Engineer: The target is a PemK-like protein from Endomicrobium. Its site spans strands, helices and loops, with hydrophobic patches set among charged side chains. We start from a 77-residue minibinder.

Target sequence: MKSAIVKGKAFWEVDRSGVKHLYFVLSEPNIDDRVLVVNITDASGVPAGRDKSCVLNLGEHPAITKKSVAYYFRAIELNASAIISEINKKGINQVEDLSESTLKKIQDGAKRSPLLPNKLKKYFDNF

Starting binder: QNFEGMSFFYRNMLENLDDEDFEEKVEKLANFVGGDAEEFYNSEPFSDLVEFVSLYYGISSDEAREKVEELFERVRQ

Modelled complex:
């Protein structure tokens, strides 16, 4: 059994094309055992209209290897138990936790984002 | 629909979305680009929306693009 899912946890997943996707848990589990999760995406080739509410640079997490943005448009809610189950099946891989400062930065960006889905704003209460 | 090889996060995202969520996403993106059609259609979120709609409704990419375009025109009125 891996550690509990709490805010600041980070994971990567490899898609069918072999590309790694990095995901961060932004909130503590609520009463329904659900958390807010956001991925990051490369900012170096940013198309017009890209949400820059949270820009992340090299060194803000070991898995951030290039300038990136938090992709709030694709943010989701997940059951913490589903994340644990997927880790145990090795479908996703835990990496280092976010530092408190980087977590705060991403949480603050979520509050500023014009693209974060409205139904997910309830998770701000669990930051 | 074929979920084989689909990422854990994609599968869970599709299971949590409905028609109102797609409409909200189109509205928010349209507002973000100030109603500019070129910026909307060239954006990364537009490409993601087309894929999500295609998988959600079990329709072709062309049909999904048409649905997203119809939503964009509707929210601009």
């Amino acid at each position: 059994m891996k550690s509990a899912i709490v805010k600041g946890k980070a994971f990567w997943e490899v898609d069918r094309s072999g590309v790694k996707h990095l995901y961060f848990v932004l909130s503590e589990p609520n009463i329904d055992d659900r958390v807010l999760v956001v991925n990051i995406t490369d900012a170096s080739g940013v198309p017009a209209g890209r949400d820059k509410s949270c820009v992340l640079n090299l060194g803000e997490h070991p898995a951030i290897t290039k300038k990136s943005v938090a992709y709030y448009f694709r943010a989701i809610e997940l059951n913490a138990s589903a994340i644990i189950s997927e880790i145990n099946k090795k479908g996703i891989n835990q990496v280092e936790d976010l530092s408190e400062s980087t977590l705060k930065k991403i949480q603050d960006g979520a509050k500023r984002s014009p693209l974060l889905p409205n139904k997910l704003k309830k998770y701000f209460d669990n930051f | 629909q074929n979920f084989e090889g689909m990422s854990f996060f994609y599968r869970n995202m599709l299971e949590n979305l409905d028609d109102e969520d797609f409409e909200e996403k189109v509205e928010k993106l349209a507002n973000f680009v100030g109603g500019d059609a070129e910026e909307f259609y060239n954006s990364e979120p537009f490409s993601d929306l087309v894929e999500f709609v295609s998988l959600y409704y079990g329709i072709s990419s062309d049909e999904a693009r048409e649905k997203v375009e119809e939503l964009f025109e509707r929210v601009r009125q």

Analyst: All structures here are computed, and every statement about binding is a prediction from a modeled interface, with nothing measured.

Engineer: What does K28T+E44R do to the starting binder?

Analyst: It is predicted to weaken binding, so the start remains the running best. In binder helix 2, T28 still touches target L115 but loses lysine's hydrogen bonds to N118 and the L116 backbone. In helix 4, R44 reaches target T41, but gives up the R50 salt bridge and puts positive charge near R74. Either replacement could be responsible.

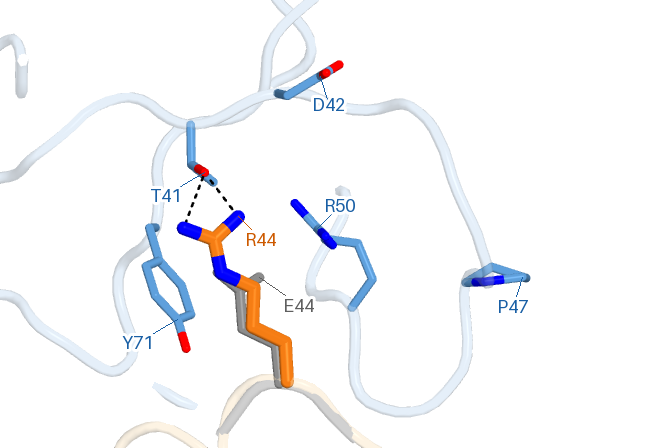
E44R beside target T41, R50 and Y71, with the old side chain gray, the new one orange and target residues blue. In every panel, a dashed line is a polar contact in that particular model; some don't hold up in repeat predictions, and the text doesn't count them.

Engineer: How about F8K+F9W+F32H+L49I?

Analyst: Predicted binding weakens. In binder helix 1, F8 lies against target A82, I83, E86 and I92, whereas K8 finds no stable partner. W9 shifts toward that patch, H32 loses target R50 and D51, and I49 stays on F73. Lysine probably suits the largely nonpolar patch poorly, though its effect isn't isolated.

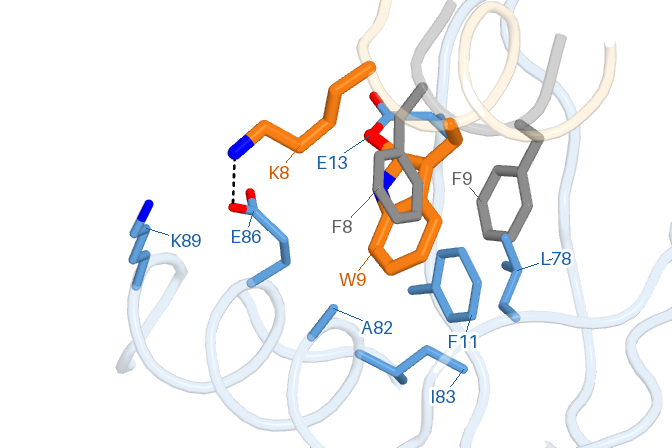
F9W and F8K near target F11, E13, I83 and E86.

Engineer: And M6L+N16Q?

Analyst: This mutant is predicted to strengthen binding and becomes the running best. Q16, longer by a methylene, trades a hydrogen bond to target R34 for one to the E77 backbone, rests on I76 and retains the backbone bond to K119. The loop residue L6 only grazes target R16, so glutamine's reach is a plausible, unproven explanation.

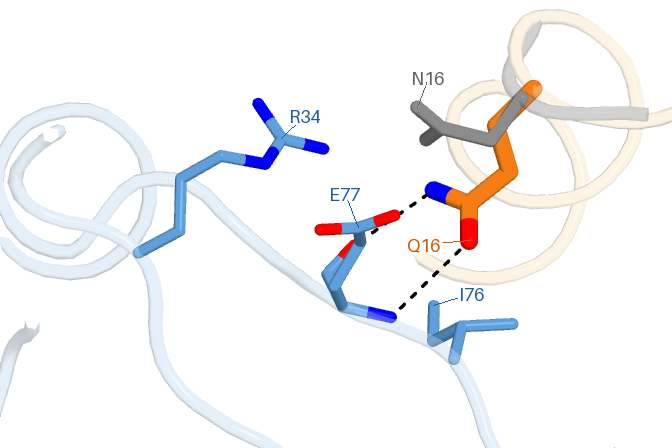
N16Q with target R34, I76 and E77.

Engineer: On that background, what comes of F9V+L29V+E44Q+P45Q?

Analyst: Binding is predicted to strengthen, and all four replacements carry forward. The smaller V9 leaves target R74 and I76 for F11 and E13, keeping Y23, while binder Y10 gains a hydrogen bond to target R74. V29 settles against target F73. Q44 hydrogen-bonds to target T41 and R50 without needing a charge. Q45 bonds to the target's G49 backbone, which proline cannot do, and lies along Y71, F73 and L115. The credit belongs to the set.

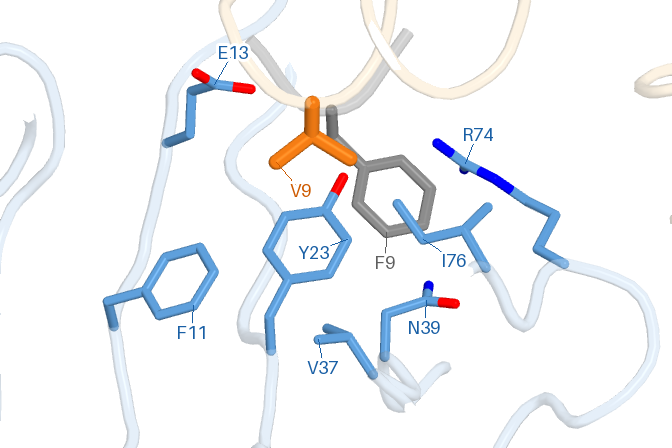
F9V among target F11, E13, Y23 and I76.

Engineer: What happens with V29S+Q44M+D48E+F52M?

Analyst: It is predicted to weaken binding. S29 and M52 only skim the target around F73 and R74, and methionine at binder position 44 cannot reproduce glutamine's hydrogen bonds. E48 adds a salt bridge to target R74, apparently too little to compensate.

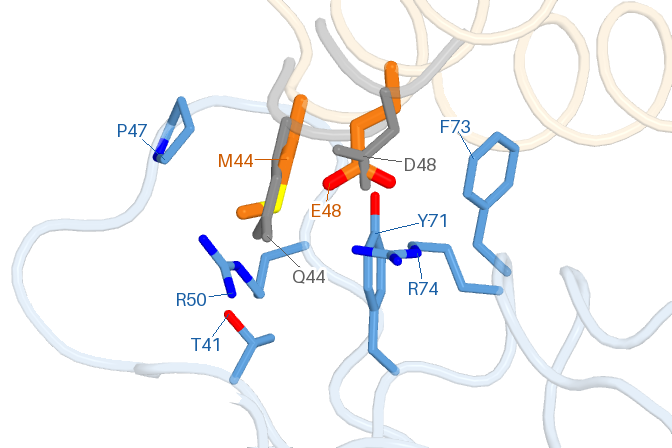
Q44M and D48E near target T41, R50, Y71 and R74.

Engineer: What about Y10L+F32K?

Analyst: Predicted binding weakens sharply. The mutant has no reliable modeled placement, so its contacts are unknown. In the running best, Y10 touches target D15 and R74, while F32 spans the target loops at G49, R50, D51, P114 and L115. Both aromatic rings go at once, leaving the cause open.

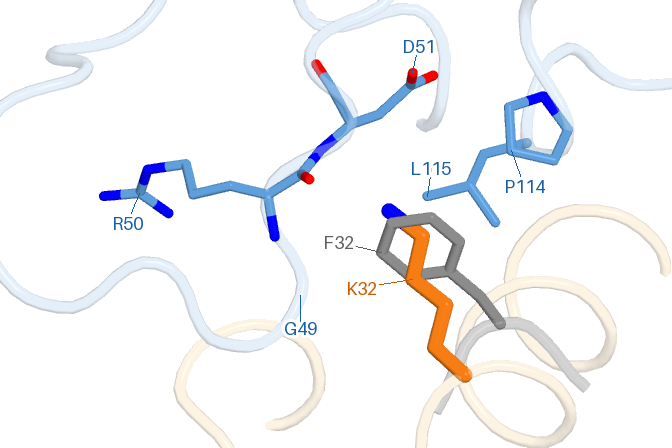
F32K overlaid on the earlier design's pose, beside target R50, P114 and L115.

Engineer: How does M13R+L49I fare?

Analyst: Predicted binding is about level, so the running best stays. R13 keeps methionine's contact with target I76 and bonds to the R74 backbone, but brings like charges together, and binder Y10 loses its hold on that arginine. These effects may cancel. I49 touches target F73 as leucine does.

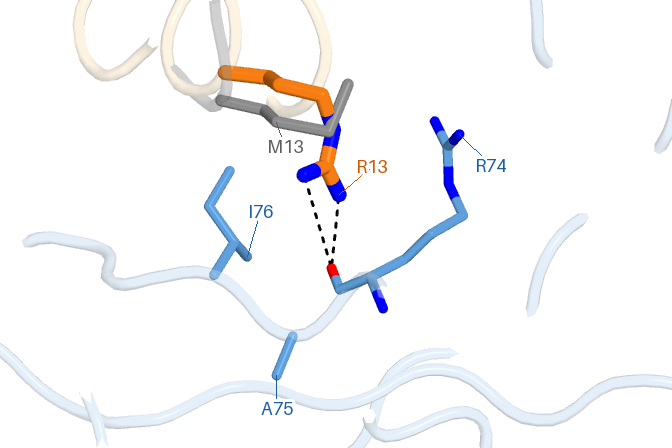
M13R alongside target R74, A75 and I76.

Engineer: And F32I+Q45R?

Analyst: This pair is predicted to weaken binding. I32 no longer reaches target R50 and D51. R45 preserves the bond to the target's G49 backbone, but loses L115 and sits near the positive R50, where repulsion is plausible.

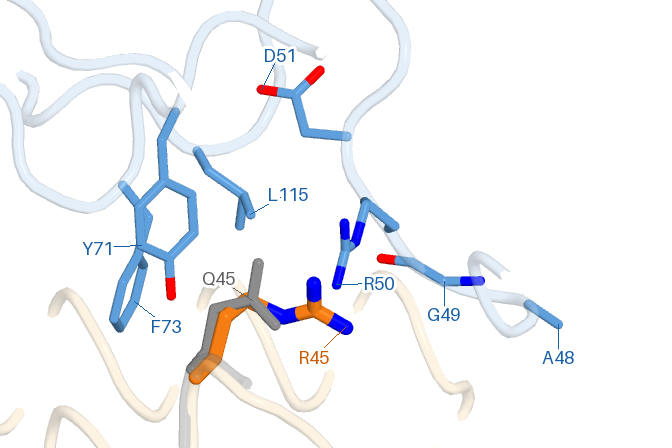
Q45R near target G49, R50, Y71 and F73.

Engineer: What if we combine Y10L+M13R?

Analyst: Binding is predicted to stay much the same, and neither is kept. L10 loses tyrosine's contacts, R13 again bonds to the target's R74 backbone, and binder D48 gains a salt bridge to that residue. Since Y10L is tolerated here, F32K becomes the likelier cause of the sharp drop with Y10L+F32K.

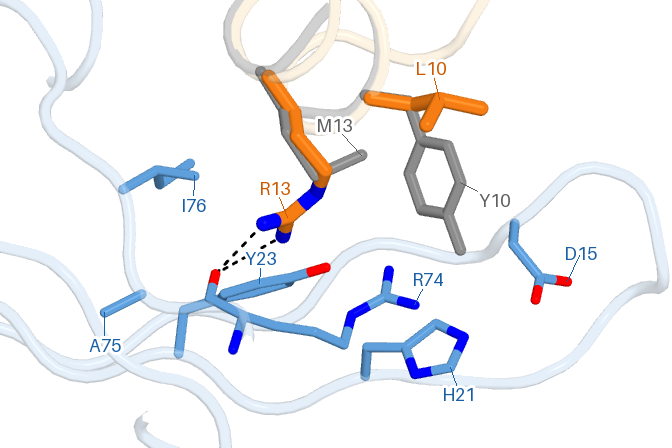
M13R and Y10L with target D15, R74 and I76.

Engineer: What does F8R+E24Q give?

Analyst: Weaker predicted binding. R8 forms a salt bridge with target E13 but abandons L78, A82, I83 and I92. Q24 keeps a bond to the target's N118 backbone and loses the one to its side chain. A new charge pair seems a poor exchange for that packing and bonding.

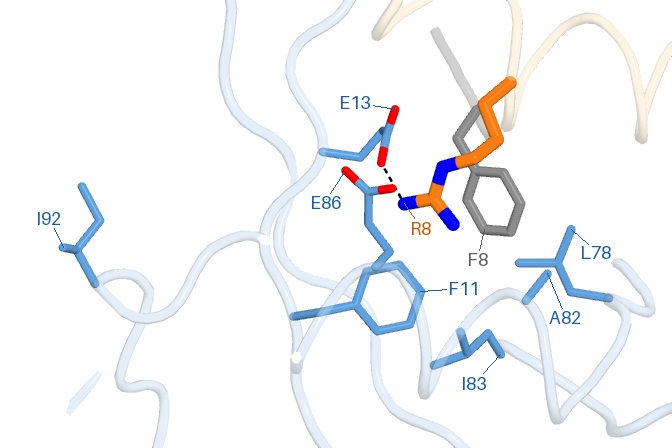
F8R near target E13, I83, E86 and I92.

Engineer: How about K25M+F32I?

Analyst: Little change in binding is predicted, and the running best stands. M25 still leans on target F73 without lysine's bond to its backbone, and I32 retains target P114 and L115. That tolerance points toward Q45R as the liability in F32I+Q45R.

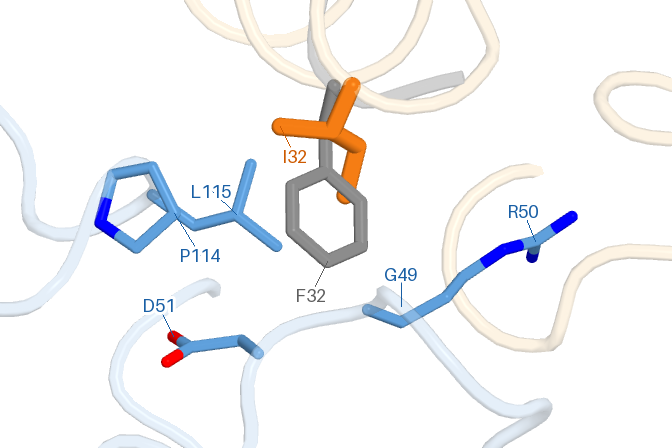
F32I beside target G49, R50, P114 and L115.

Engineer: And F8N+E39R?

Analyst: The mutant is predicted to weaken binding. N8 preserves the backbone bond to target E13 but none of the ring's packing, while R39, in binder helix 3, makes firmer contact with target A48. A small polar side chain probably cannot cover the patch that F8 occupies.

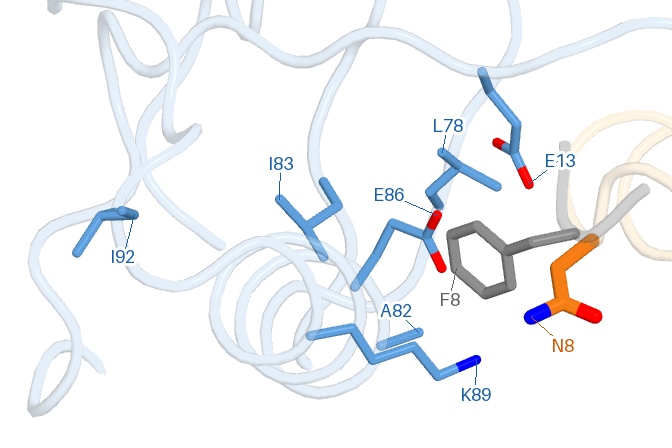
F8N with target E13, L78, I83 and I92.

Engineer: What is the result for F8Y+L49F?

Analyst: Binding is predicted to weaken. Y8 keeps target L78, A82 and E86 but loses I83 and I92, perhaps because its hydroxyl fits poorly beside them. F49 still meets target F73, although its added bulk could also contribute.

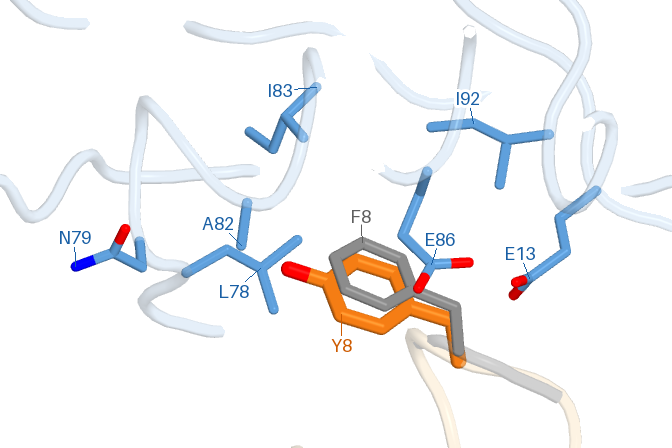
F8Y among target L78, A82, I83 and E86.

Engineer: What about L6K+K28R+Q45G+D48G?

Analyst: It is predicted to weaken binding greatly. The glycines remove hydrogen bonds to target G49 and Y71 and most of those positions' packing, and they may loosen binder helix 4. K6 loses target R16. R28 keeps lysine's hydrogen bonds and adds one to the target's P114 backbone, but leaves L115. The glycines look the likeliest cause.

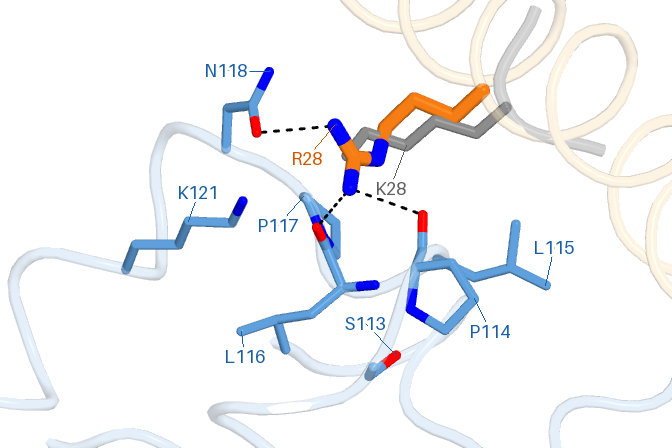
K28R near target P114, L115, L116 and N118.

Engineer: How does K28Q+Q45T compare?

Analyst: Predicted binding weakens. Q28 holds target L115 and the L116 backbone but misses N118. T45 stays on target Y71 and F73 while losing G49 and L115. Both side chains are shorter, so lost reach may explain it.

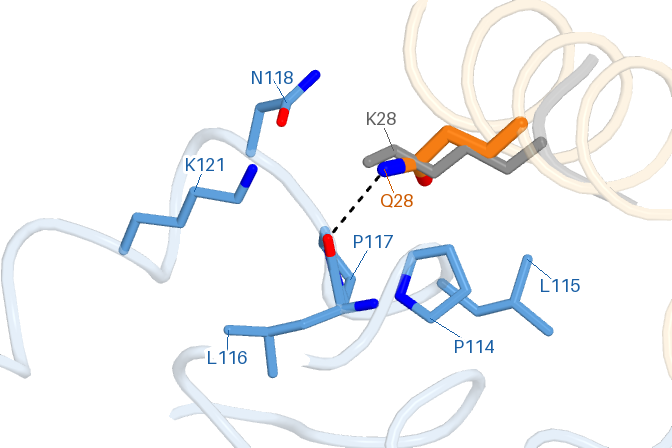
K28Q beside target L115, L116 and N118.

Engineer: And F8M+V9Y+Q16R+Q45K?

Analyst: A large weakening of binding is predicted, with no trustworthy pose to explain it. The replacements remove the binder's F8 ring, enlarge V9 beside target Y23, and put charges in place of two hydrogen-bonding glutamines. Their effects can't be separated.

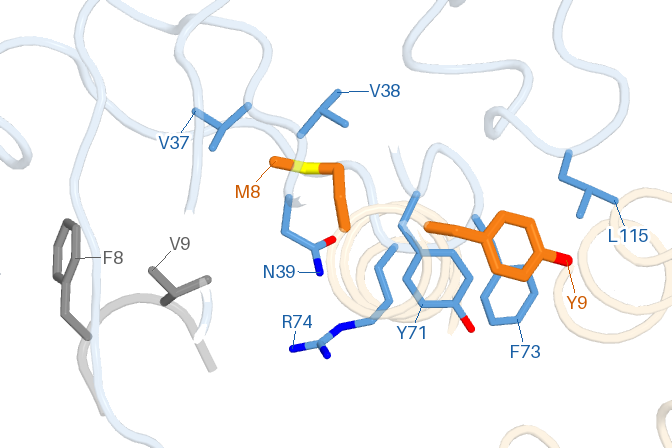
F8M and V9Y overlaid on the earlier design's pose, with target V37, N39, F73 and R74.

Engineer: What does F32L+F52L do?

Analyst: It leaves predicted binding essentially unchanged and isn't adopted. L32 keeps target G49 and L115 from the ring's wider footprint. L52 loses target R74, which instead forms a salt bridge with binder D48, possibly compensating.

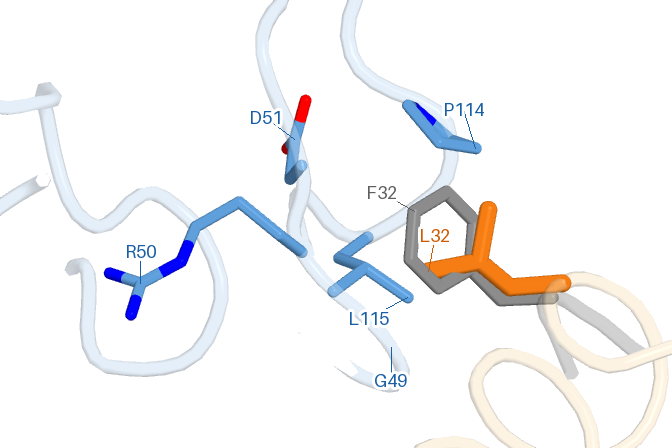
F32L near target G49, P114 and L115.

Engineer: Which design is best overall?

Analyst: The one carrying M6L+F9V+Q45's parent replacement P45Q together with N16Q+L29V+E44Q, which is predicted to bind more strongly than the start through a confidently modeled interface.

Its sequence: QNFEGLSFVYRNMLEQLDDEDFEEKVEKVANFVGGDAEEFYNSQQFSDLVEFVSLYYGISSDEAREKVEELFERVRQ

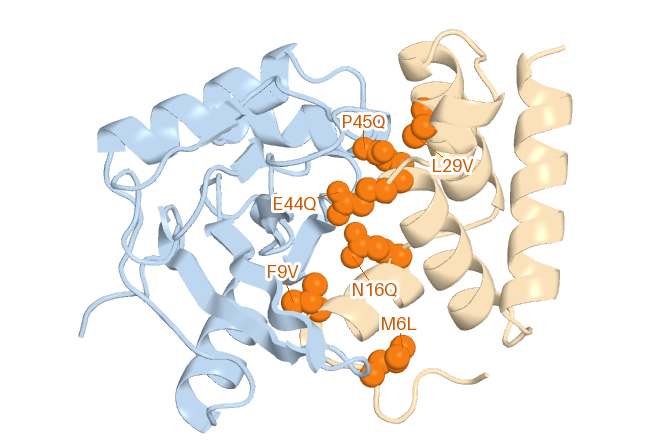
The whole final complex, with the target pale blue, the binder pale orange and side chains that differ from the start as orange spheres.

Engineer: So what does this target want from a binder?

Analyst: The predictions favor phenylalanine at binder position 8, against target L78, A82, I83 and I92. Every mutant replacing it fares worse, even with tyrosine, though each carries other replacements too. With the same caveat, they favor binder K28, reaching target L116 and N118, and binder Q45, linking the target's G49 backbone with Y71, F73 and L115.

Neutral hydrogen-bonding glutamines at binder positions 16 and 44 and compact valines at 9 and 29 belong to the favored combinations. Position 32 appears to need a hydrophobic side chain against target L115, with isoleucine or leucine tolerated in place of the ring. Binder positions 10, 13, 25 and 52 look more forgiving.

The predictions argue against polar or charged residues at binder position 8, positive charge at 32, 44 or 45 near target R50, and glycines on the contact face of helix 4. An added salt bridge to target E13 or R74 is no reason by itself to expect stronger binding.